# Substitutions in a minibinder against prefoldin subunit 4

The target was prefoldin subunit 4 from Strongyloididae: MSSSNLRVSKEDQAKINKFATGHAKSLALKREIEKLKTFLENCKEAEEEIMIVDSETIPYKVGNAFFELTVDEINDQLSKDFENHTSKLLEKESALEKVTKELEDLKKELYAKFGKAINLEAE

The starting binder had 69 residues: SLAVFAAFIKEKGVTDDMDDDVLEEYEEEAVDLGLDQYREQGYELSPELERAFEAILKVLYNITLEQLQ

Folding the sequences together gives this model.
């Protein structure tokens, strides 16, 4: 990588690499966040469908141990999974915010030094 | 998690880094397989109960996939 006006130092190369690595991390975090949101939506849909079935009818006519659970037991499990994934979602959102701010700071530093000789606008 | 889902994931080689469209197709296939297990026992599912089981099976499949990664 070369500068149009300046020799690129090892420190400058390290910052450019850090930006590229951080951008990849931000994309992975965004994908993780979308998966967590979809899971939470699925939990809410399952809760809603169970309420429609009838609060007093137990759907355990199948011989599988997992379908011998009462509606209350299924809702308890859904609530636990919901809470666990909500905690993970909050952690990933916080991590994304931090990485995004670091990337914006790095972008400002690199554009200030190299100007239009570099392009840090990613997809 | 259901043993049928773990076997499905291992047989198909499903990983959570696959394309979203591919993952959605596997999810639908796995949920249908889970529903078929209940139908094989001779139980007839009302439309309301079937929708509830589909939603529950979707959650259980994704938990199983997450655990196997």
């Amino acid at each position: 990588m070369s500068s149009s006006n300046l020799r690129v130092s090892k420190e400058d190369q390290a910052k450019i690499n850090k930006f590229a690595t951080g951008h990849a991390k931000s994309l992975a975090l965004k994908r993780e966040i979308e998966k967590l949101k979809t899971f939470l939506e699925n939990c809410k849909e399952a809760e809603e469908e169970i309420m429609i079935v009838d609060s007093e009818t137990i759907p355990y006519k199948v011989g599988n141990a997992f379908f011998e659970l009462t509606v209350d037991e299924i809702n308890d499990q859904l609530s636990k999974d919901f809470e666990n994934h909500t905690s993970k979602l909050l952690e990933k959102e916080s991590a994304l915010e931090k990485v995004t701010k670091e990337l914006e700071d790095l972008k400002k530093e690199l554009y200030a030094k190299f100007g239009k000789a570099i392009n840090l606008e990613a997809e | 998690s259901l043993a049928v889902f773990a076997a499905f994931i291992k047989e198909k080689g499903v990983t959570d880094d696959m394309d979203d469209d591919v993952l959605e197709e596997y999810e639908e296939e796995a949920v249908d397989l889970g529903l078929d297990q209940y139908r094989e026992q001779g139980y007839e599912l009302s439309p309301e109960l079937e929708r509830a089981f589909e939603a529950i099976l979707k959650v259980l499949y994704n938990i199983t996939l997450e655990q196997l990664q």

The site was largely helical. Binder helix 3 lay along target Phe39, Ala46, Ile50 and Val53 and reached strand residue Pro59, while binder Asp16, Met18 and Asp20 engaged a basic patch at target Arg31 and Lys35.

All structures and outcomes were computed rather than measured, with binding predicted from a model's scoring of the interface. Each design made substitutions in the incumbent, the best binder so far.

## 1. Glu66Gln

Glu66Gln ranked lower than the starting binder. In helix 3, Glu66 had packed against target His85 and hydrogen-bonded to it. Glutamine preserves size but removes the charge, which may have mattered; the variant could not be placed reliably.

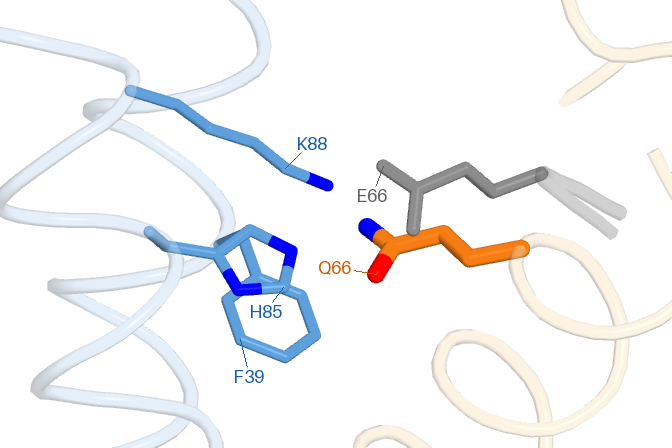
Glu66Gln near target Phe39, His85 and Lys88, with the old side chain gray, the new one orange and target residues blue. Here and below, any dashes link polar atoms that lie close in one sampled model; a bond that most other predictions lack is treated as absent in the text.

## 2. Glu66Thr

Glu66Thr was inferior by the score. Its binding position was uncertain, but a short, neutral threonine would probably struggle to reach target His85.

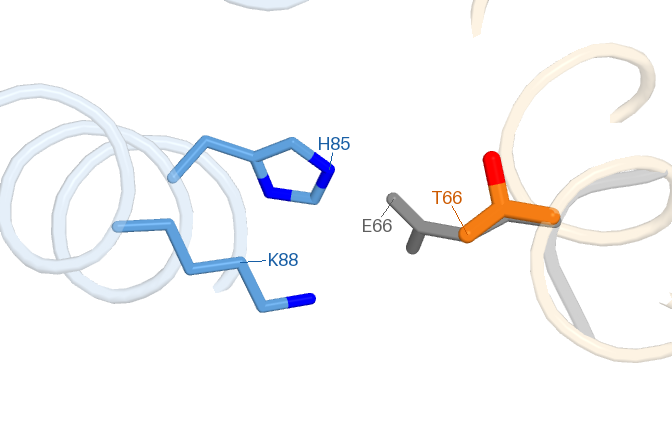
Glu66Thr laid onto the earlier design's pose, beside target His85 and Lys88.

## 3. Glu66Ser

Glu66Ser was less likely to bind, by the model, and gave no dependable complex. All three neutral replacements had fallen short, suggesting a preference for a carboxylate near target His85.

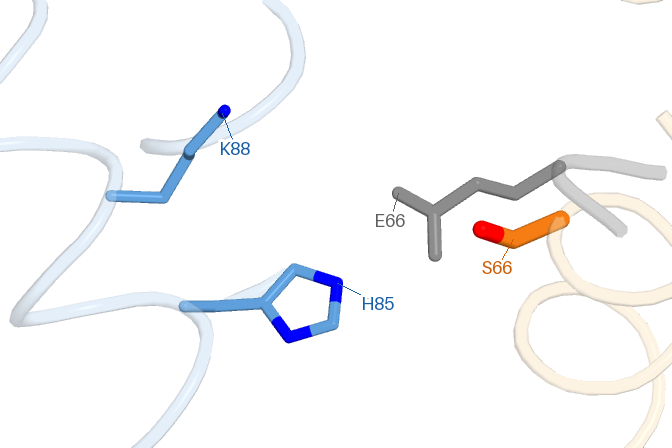
Glu66Ser with target His85 and Lys88.

## 4. Leu49Phe

Leu49Phe was expected to reduce affinity. Early in binder helix 3, leucine had rested against target Val53. A rigid phenyl ring may have fitted less well, although its placement was too uncertain to tell.

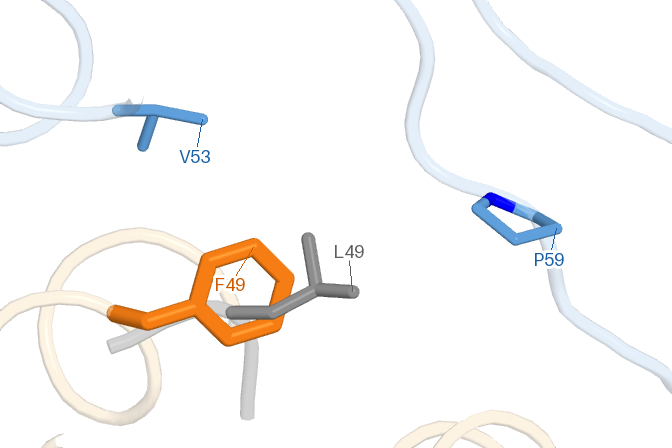
Leu49Phe beside target Val53 and Pro59.

## 5. Tyr38Phe + Gln41Asn

Tyr38Phe + Gln41Asn ranked about level with the incumbent. Neither helix 2 position had made consistent target contact. Phe38 now packed against target Pro59 and Phe67, and Asn41 touched and hydrogen-bonded to target Lys61. Binder Ala52 lost target Ile50, possibly offsetting these gains, and the pair was not retained.

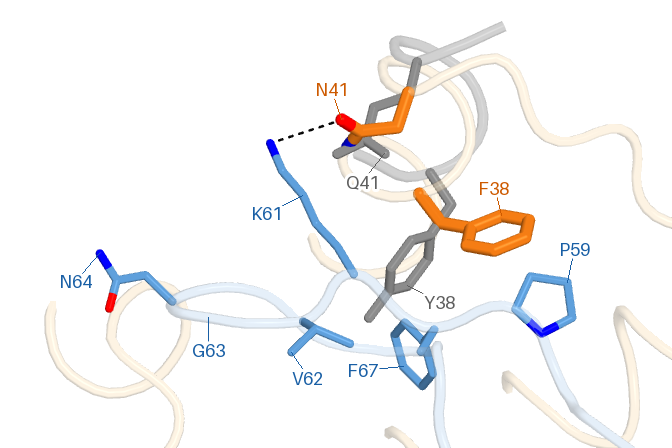
Tyr38Phe + Gln41Asn near target Pro59, Lys61, Asn64 and Phe67.

## 6. Lys58His

By the score, Lys58His was inferior. The helix 3 lysine had lain against target Asn42, a contact that the shorter, mostly neutral histidine might not reproduce. No reliable structure was available to check this.

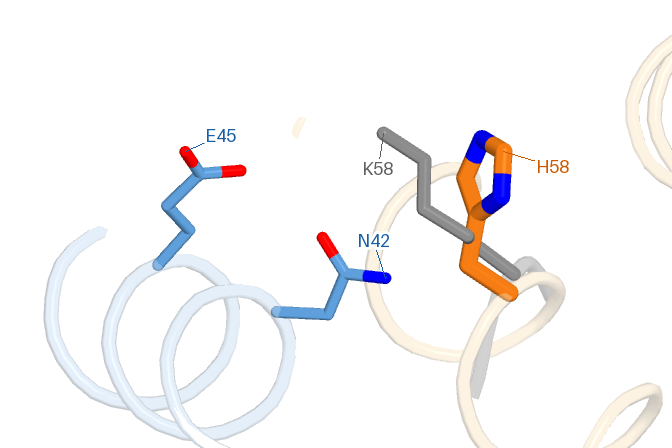
Lys58His with target Asn42 and Glu45.

## 7. Leu49Tyr

Leu49Tyr left predicted affinity essentially unchanged and was not kept. Tyrosine preserved contact with target Val53, added Ser55, Ile58 and Pro59, and hydrogen-bonded to target Ser55 and the Thr57 backbone. Its hydroxyl may explain why it was tolerated where phenylalanine was not, but the extra contacts brought no advantage over leucine.

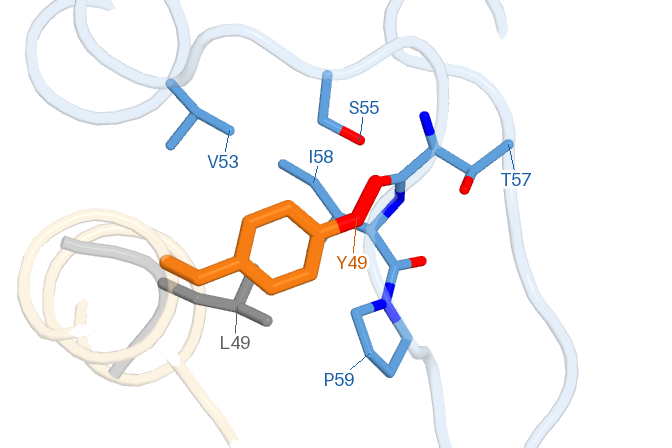
Leu49Tyr among target Val53, Ser55, Thr57, Ile58 and Pro59.

## 8. Gln41Asn + Leu57Val

Gln41Asn + Leu57Val ranked lower. Neither original residue, in helices 2 and 3 respectively, had steadily touched the target, and the new complex was uncertain, so contacts did not explain the decline.

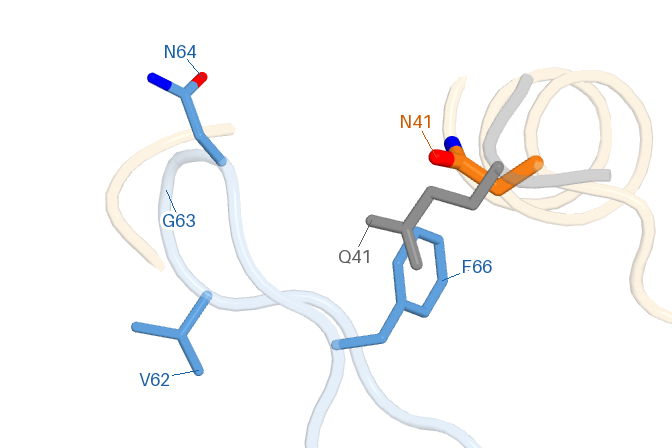
Gln41Asn near target Val62, Gly63, Asn64 and Phe66.

## 9. Ala55Asn

Ala55Asn made binding far less likely, by the model. In mid-helix 3, the alanine methyl had packed against target Ala46. No trustworthy pose emerged, but such close helix packing plausibly left little room for a polar amide.

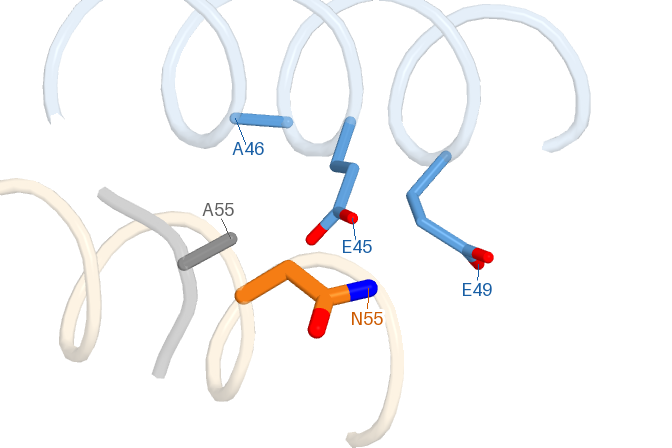
Ala55Asn with target Glu45, Ala46 and Glu49.

## 10. Gln41Asn + Ala55Phe

Gln41Asn + Ala55Phe was inferior by the score and could not be positioned with confidence. Phenylalanine may have crowded target Ala46, though its effect was not separated from that of binder Asn41.

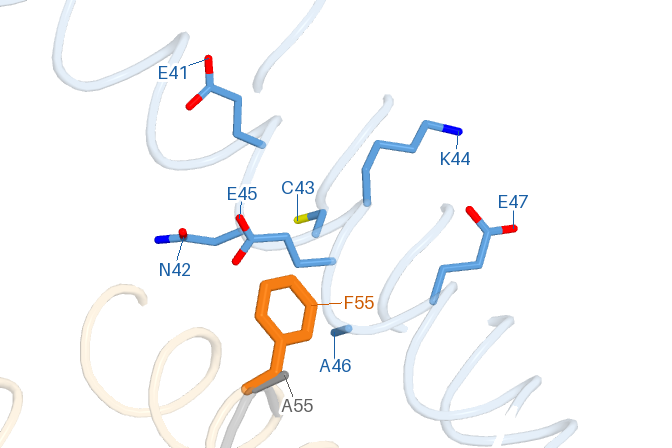
Ala55Phe laid onto the earlier design's pose, beside target residues Glu41 through Glu47.

## 11. Leu49Val + Ala55Thr

Reduced affinity was expected for Leu49Val + Ala55Thr. The original residues had touched target Val53 and Ala46, respectively; the new contacts were unresolved. Both replacements are β-branched and less favorable in helices, so either could have disturbed helix 3.

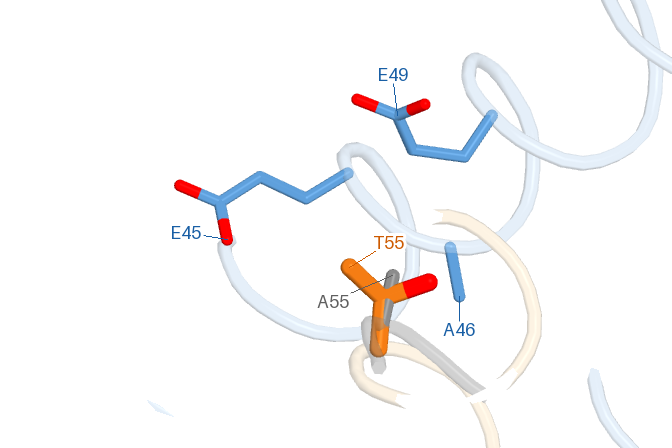
Ala55Thr near target Glu45, Ala46 and Glu49.

## 12. Ala3Asp

Ala3Asp ranked higher and replaced the starting binder as incumbent. Neither residue at this N-terminal loop position held a steady target contact, leaving the gain unexplained at the interface. Aspartate just before helix 1 might have stabilized its first turn.

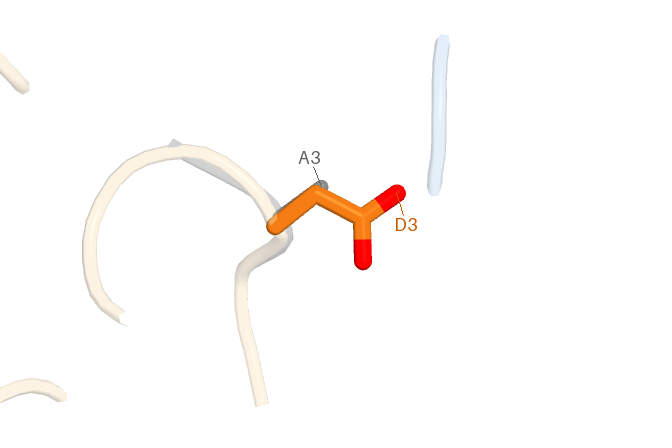
Ala3Asp, with no target residue close enough to draw.

## 13. Leu2Glu + Arg51Lys

Leu2Glu + Arg51Lys was far superior by the score, and both joined Asp3 in the incumbent. Binder Leu2 had packed against target Lys61. Now binder Glu2 and Val4 made backbone hydrogen bonds to target Asn64, while binder Asp3 formed a salt bridge with target Lys61 and touched Gly63. In helix 3, Lys51 kept arginine's packing against target Glu49 but lost the salt bridge. Better anchoring of the N-terminus was a plausible cause, although neither substitution was tested alone.

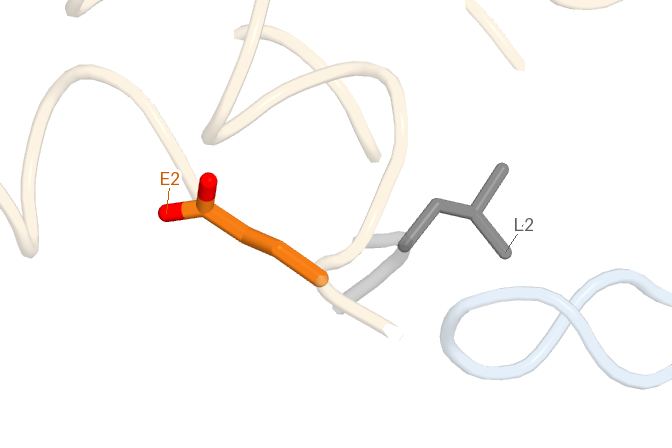
Leu2Glu, with the old binder laid onto the new pose and no target residue near enough to draw.

## 14. Val59Leu

Val59Leu was comparable by the score and was not adopted. Both aliphatic side chains reached from helix 3 to target Phe39, Asn42 and Cys43, suggesting room for an extra carbon but no benefit from it.

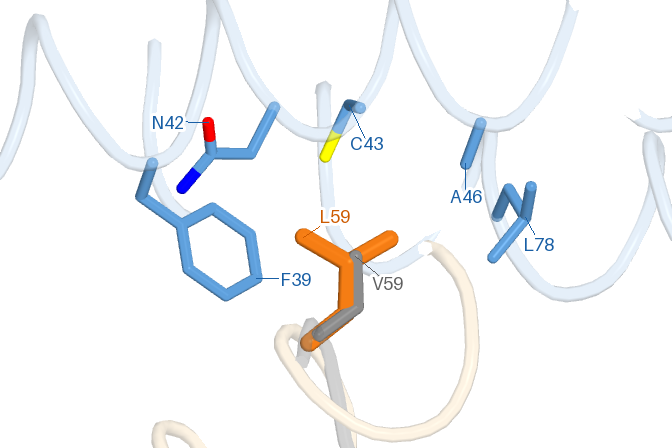
Val59Leu among target Phe39, Asn42, Cys43, Ala46 and Leu78.

## 15. Asp16Glu

Asp16Glu was about as likely to bind, by the model, so the incumbent stood. This loop position kept its backbone hydrogen bond to target Arg31 but lost that to Lys35. A new salt bridge from binder Asp20 to target Lys35 may have compensated.

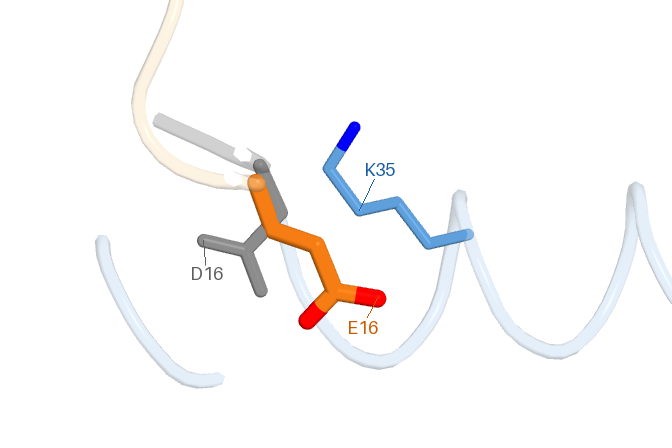
Asp16Glu beside target Lys35.

## 16. Asp3Leu + Met18Asp

Asp3Leu + Met18Asp ranked far lower. Binder loop position 18 kept its backbone hydrogen bond to target Arg31. Position 3 lost its salt bridge to target Lys61 and only grazed target Asn64, which lost hydrogen bonds with binder Glu2, Val4 and Gln37. This pattern pointed toward position 3 without isolating it.

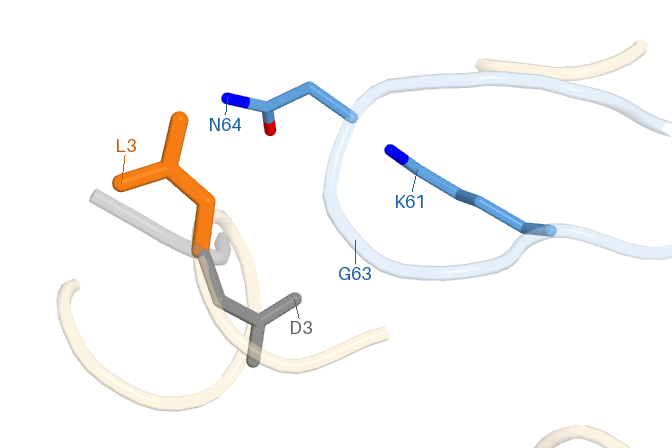
Asp3Leu with target Lys61, Gly63 and Asn64.

## 17. Asp3Gln

Asp3Gln was expected to reduce affinity sharply. The neutral amide merely brushed target Gly63; the salt bridge to target Lys61 vanished, as did the backbone bonds from binder Glu2 and Val4 to target Asn64. Polarity alone seemed insufficient, and the short carboxylate probably held the neighboring backbone in place.

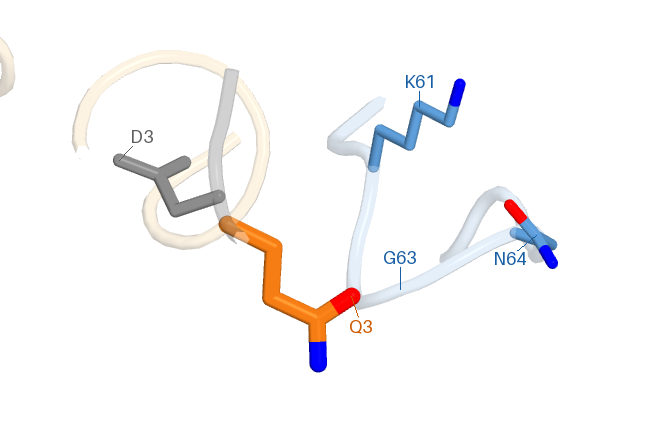
Asp3Gln with target Lys61, Gly63 and Asn64.

## 18. Val59Ile

Val59Ile roughly tied with the incumbent and was not retained. Isoleucine kept contact with target Phe39, Asn42 and Cys43 and also reached Leu78, again suggesting tolerance for medium aliphatic side chains.

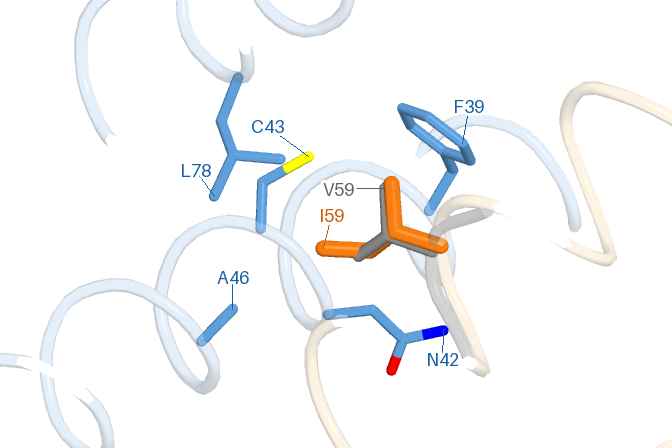
Val59Ile among target Phe39, Asn42, Cys43, Ala46 and Leu78.

## 19. Phe53Met

Phe53Met made little difference to the ranking, and the incumbent remained. From helix 3, phenylalanine had covered target Ile58 and Pro59, whereas methionine touched only Ile58. New contacts from binder Tyr38 to target Lys61 and binder Ile56 to target Ile74 may have balanced the loss.

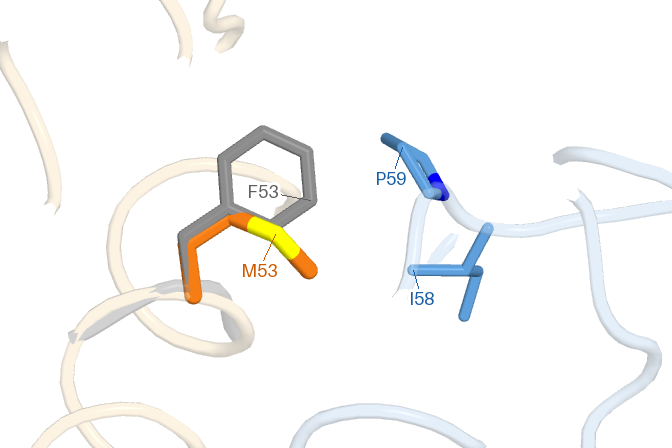
Phe53Met beside target Ile58 and Pro59.

## The best design and the target's preferences

Design 13, carrying Leu2Glu + Ala3Asp + Arg51Lys, was the best overall. It ranked far above the start and had a confidently predicted interface.

Its sequence was: SEDVFAAFIKEKGVTDDMDDDVLEEYEEEAVDLGLDQYREQGYELSPELEKAFEAILKVLYNITLEQLQ

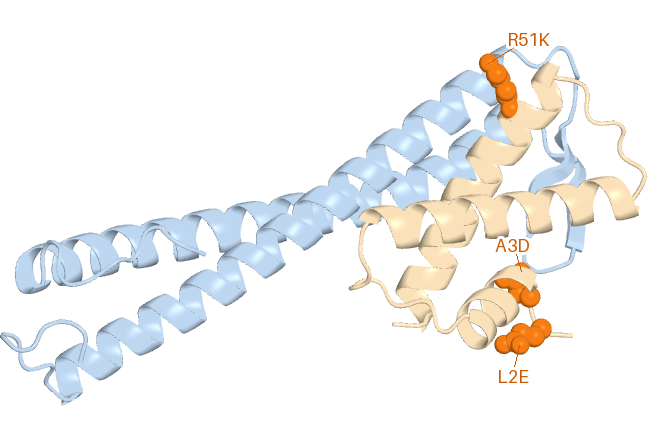
The final complex, with the target pale blue, the binder pale orange and side chains differing from the start as orange spheres.

The predictions favored a hydrophobic face on binder helix 3, formed by Leu49, Ala52, Phe53, Ala55, Ile56, Val59 and Ile63. Position 55 did best as a small alanine opposite target Ala46. Position 59 accepted valine, leucine or isoleucine, position 53 phenylalanine or methionine, and position 49 leucine or tyrosine.

Around that face, they favored acidic side chains, with binder Asp3 against target Lys61 and binder Glu66 against target His85. Binder Glu2 and Lys51 were supported only as a pair. Backbone hydrogen bonds tied the binder's N-terminus to target Asn64, and its loop residues 16 and 18 to target Arg31.

The predictions argued against neutral residues at binder positions 3 and 66, larger ones at 55, phenylalanine at 49 and histidine at 58. Extra contacts alone did not ensure a higher rank.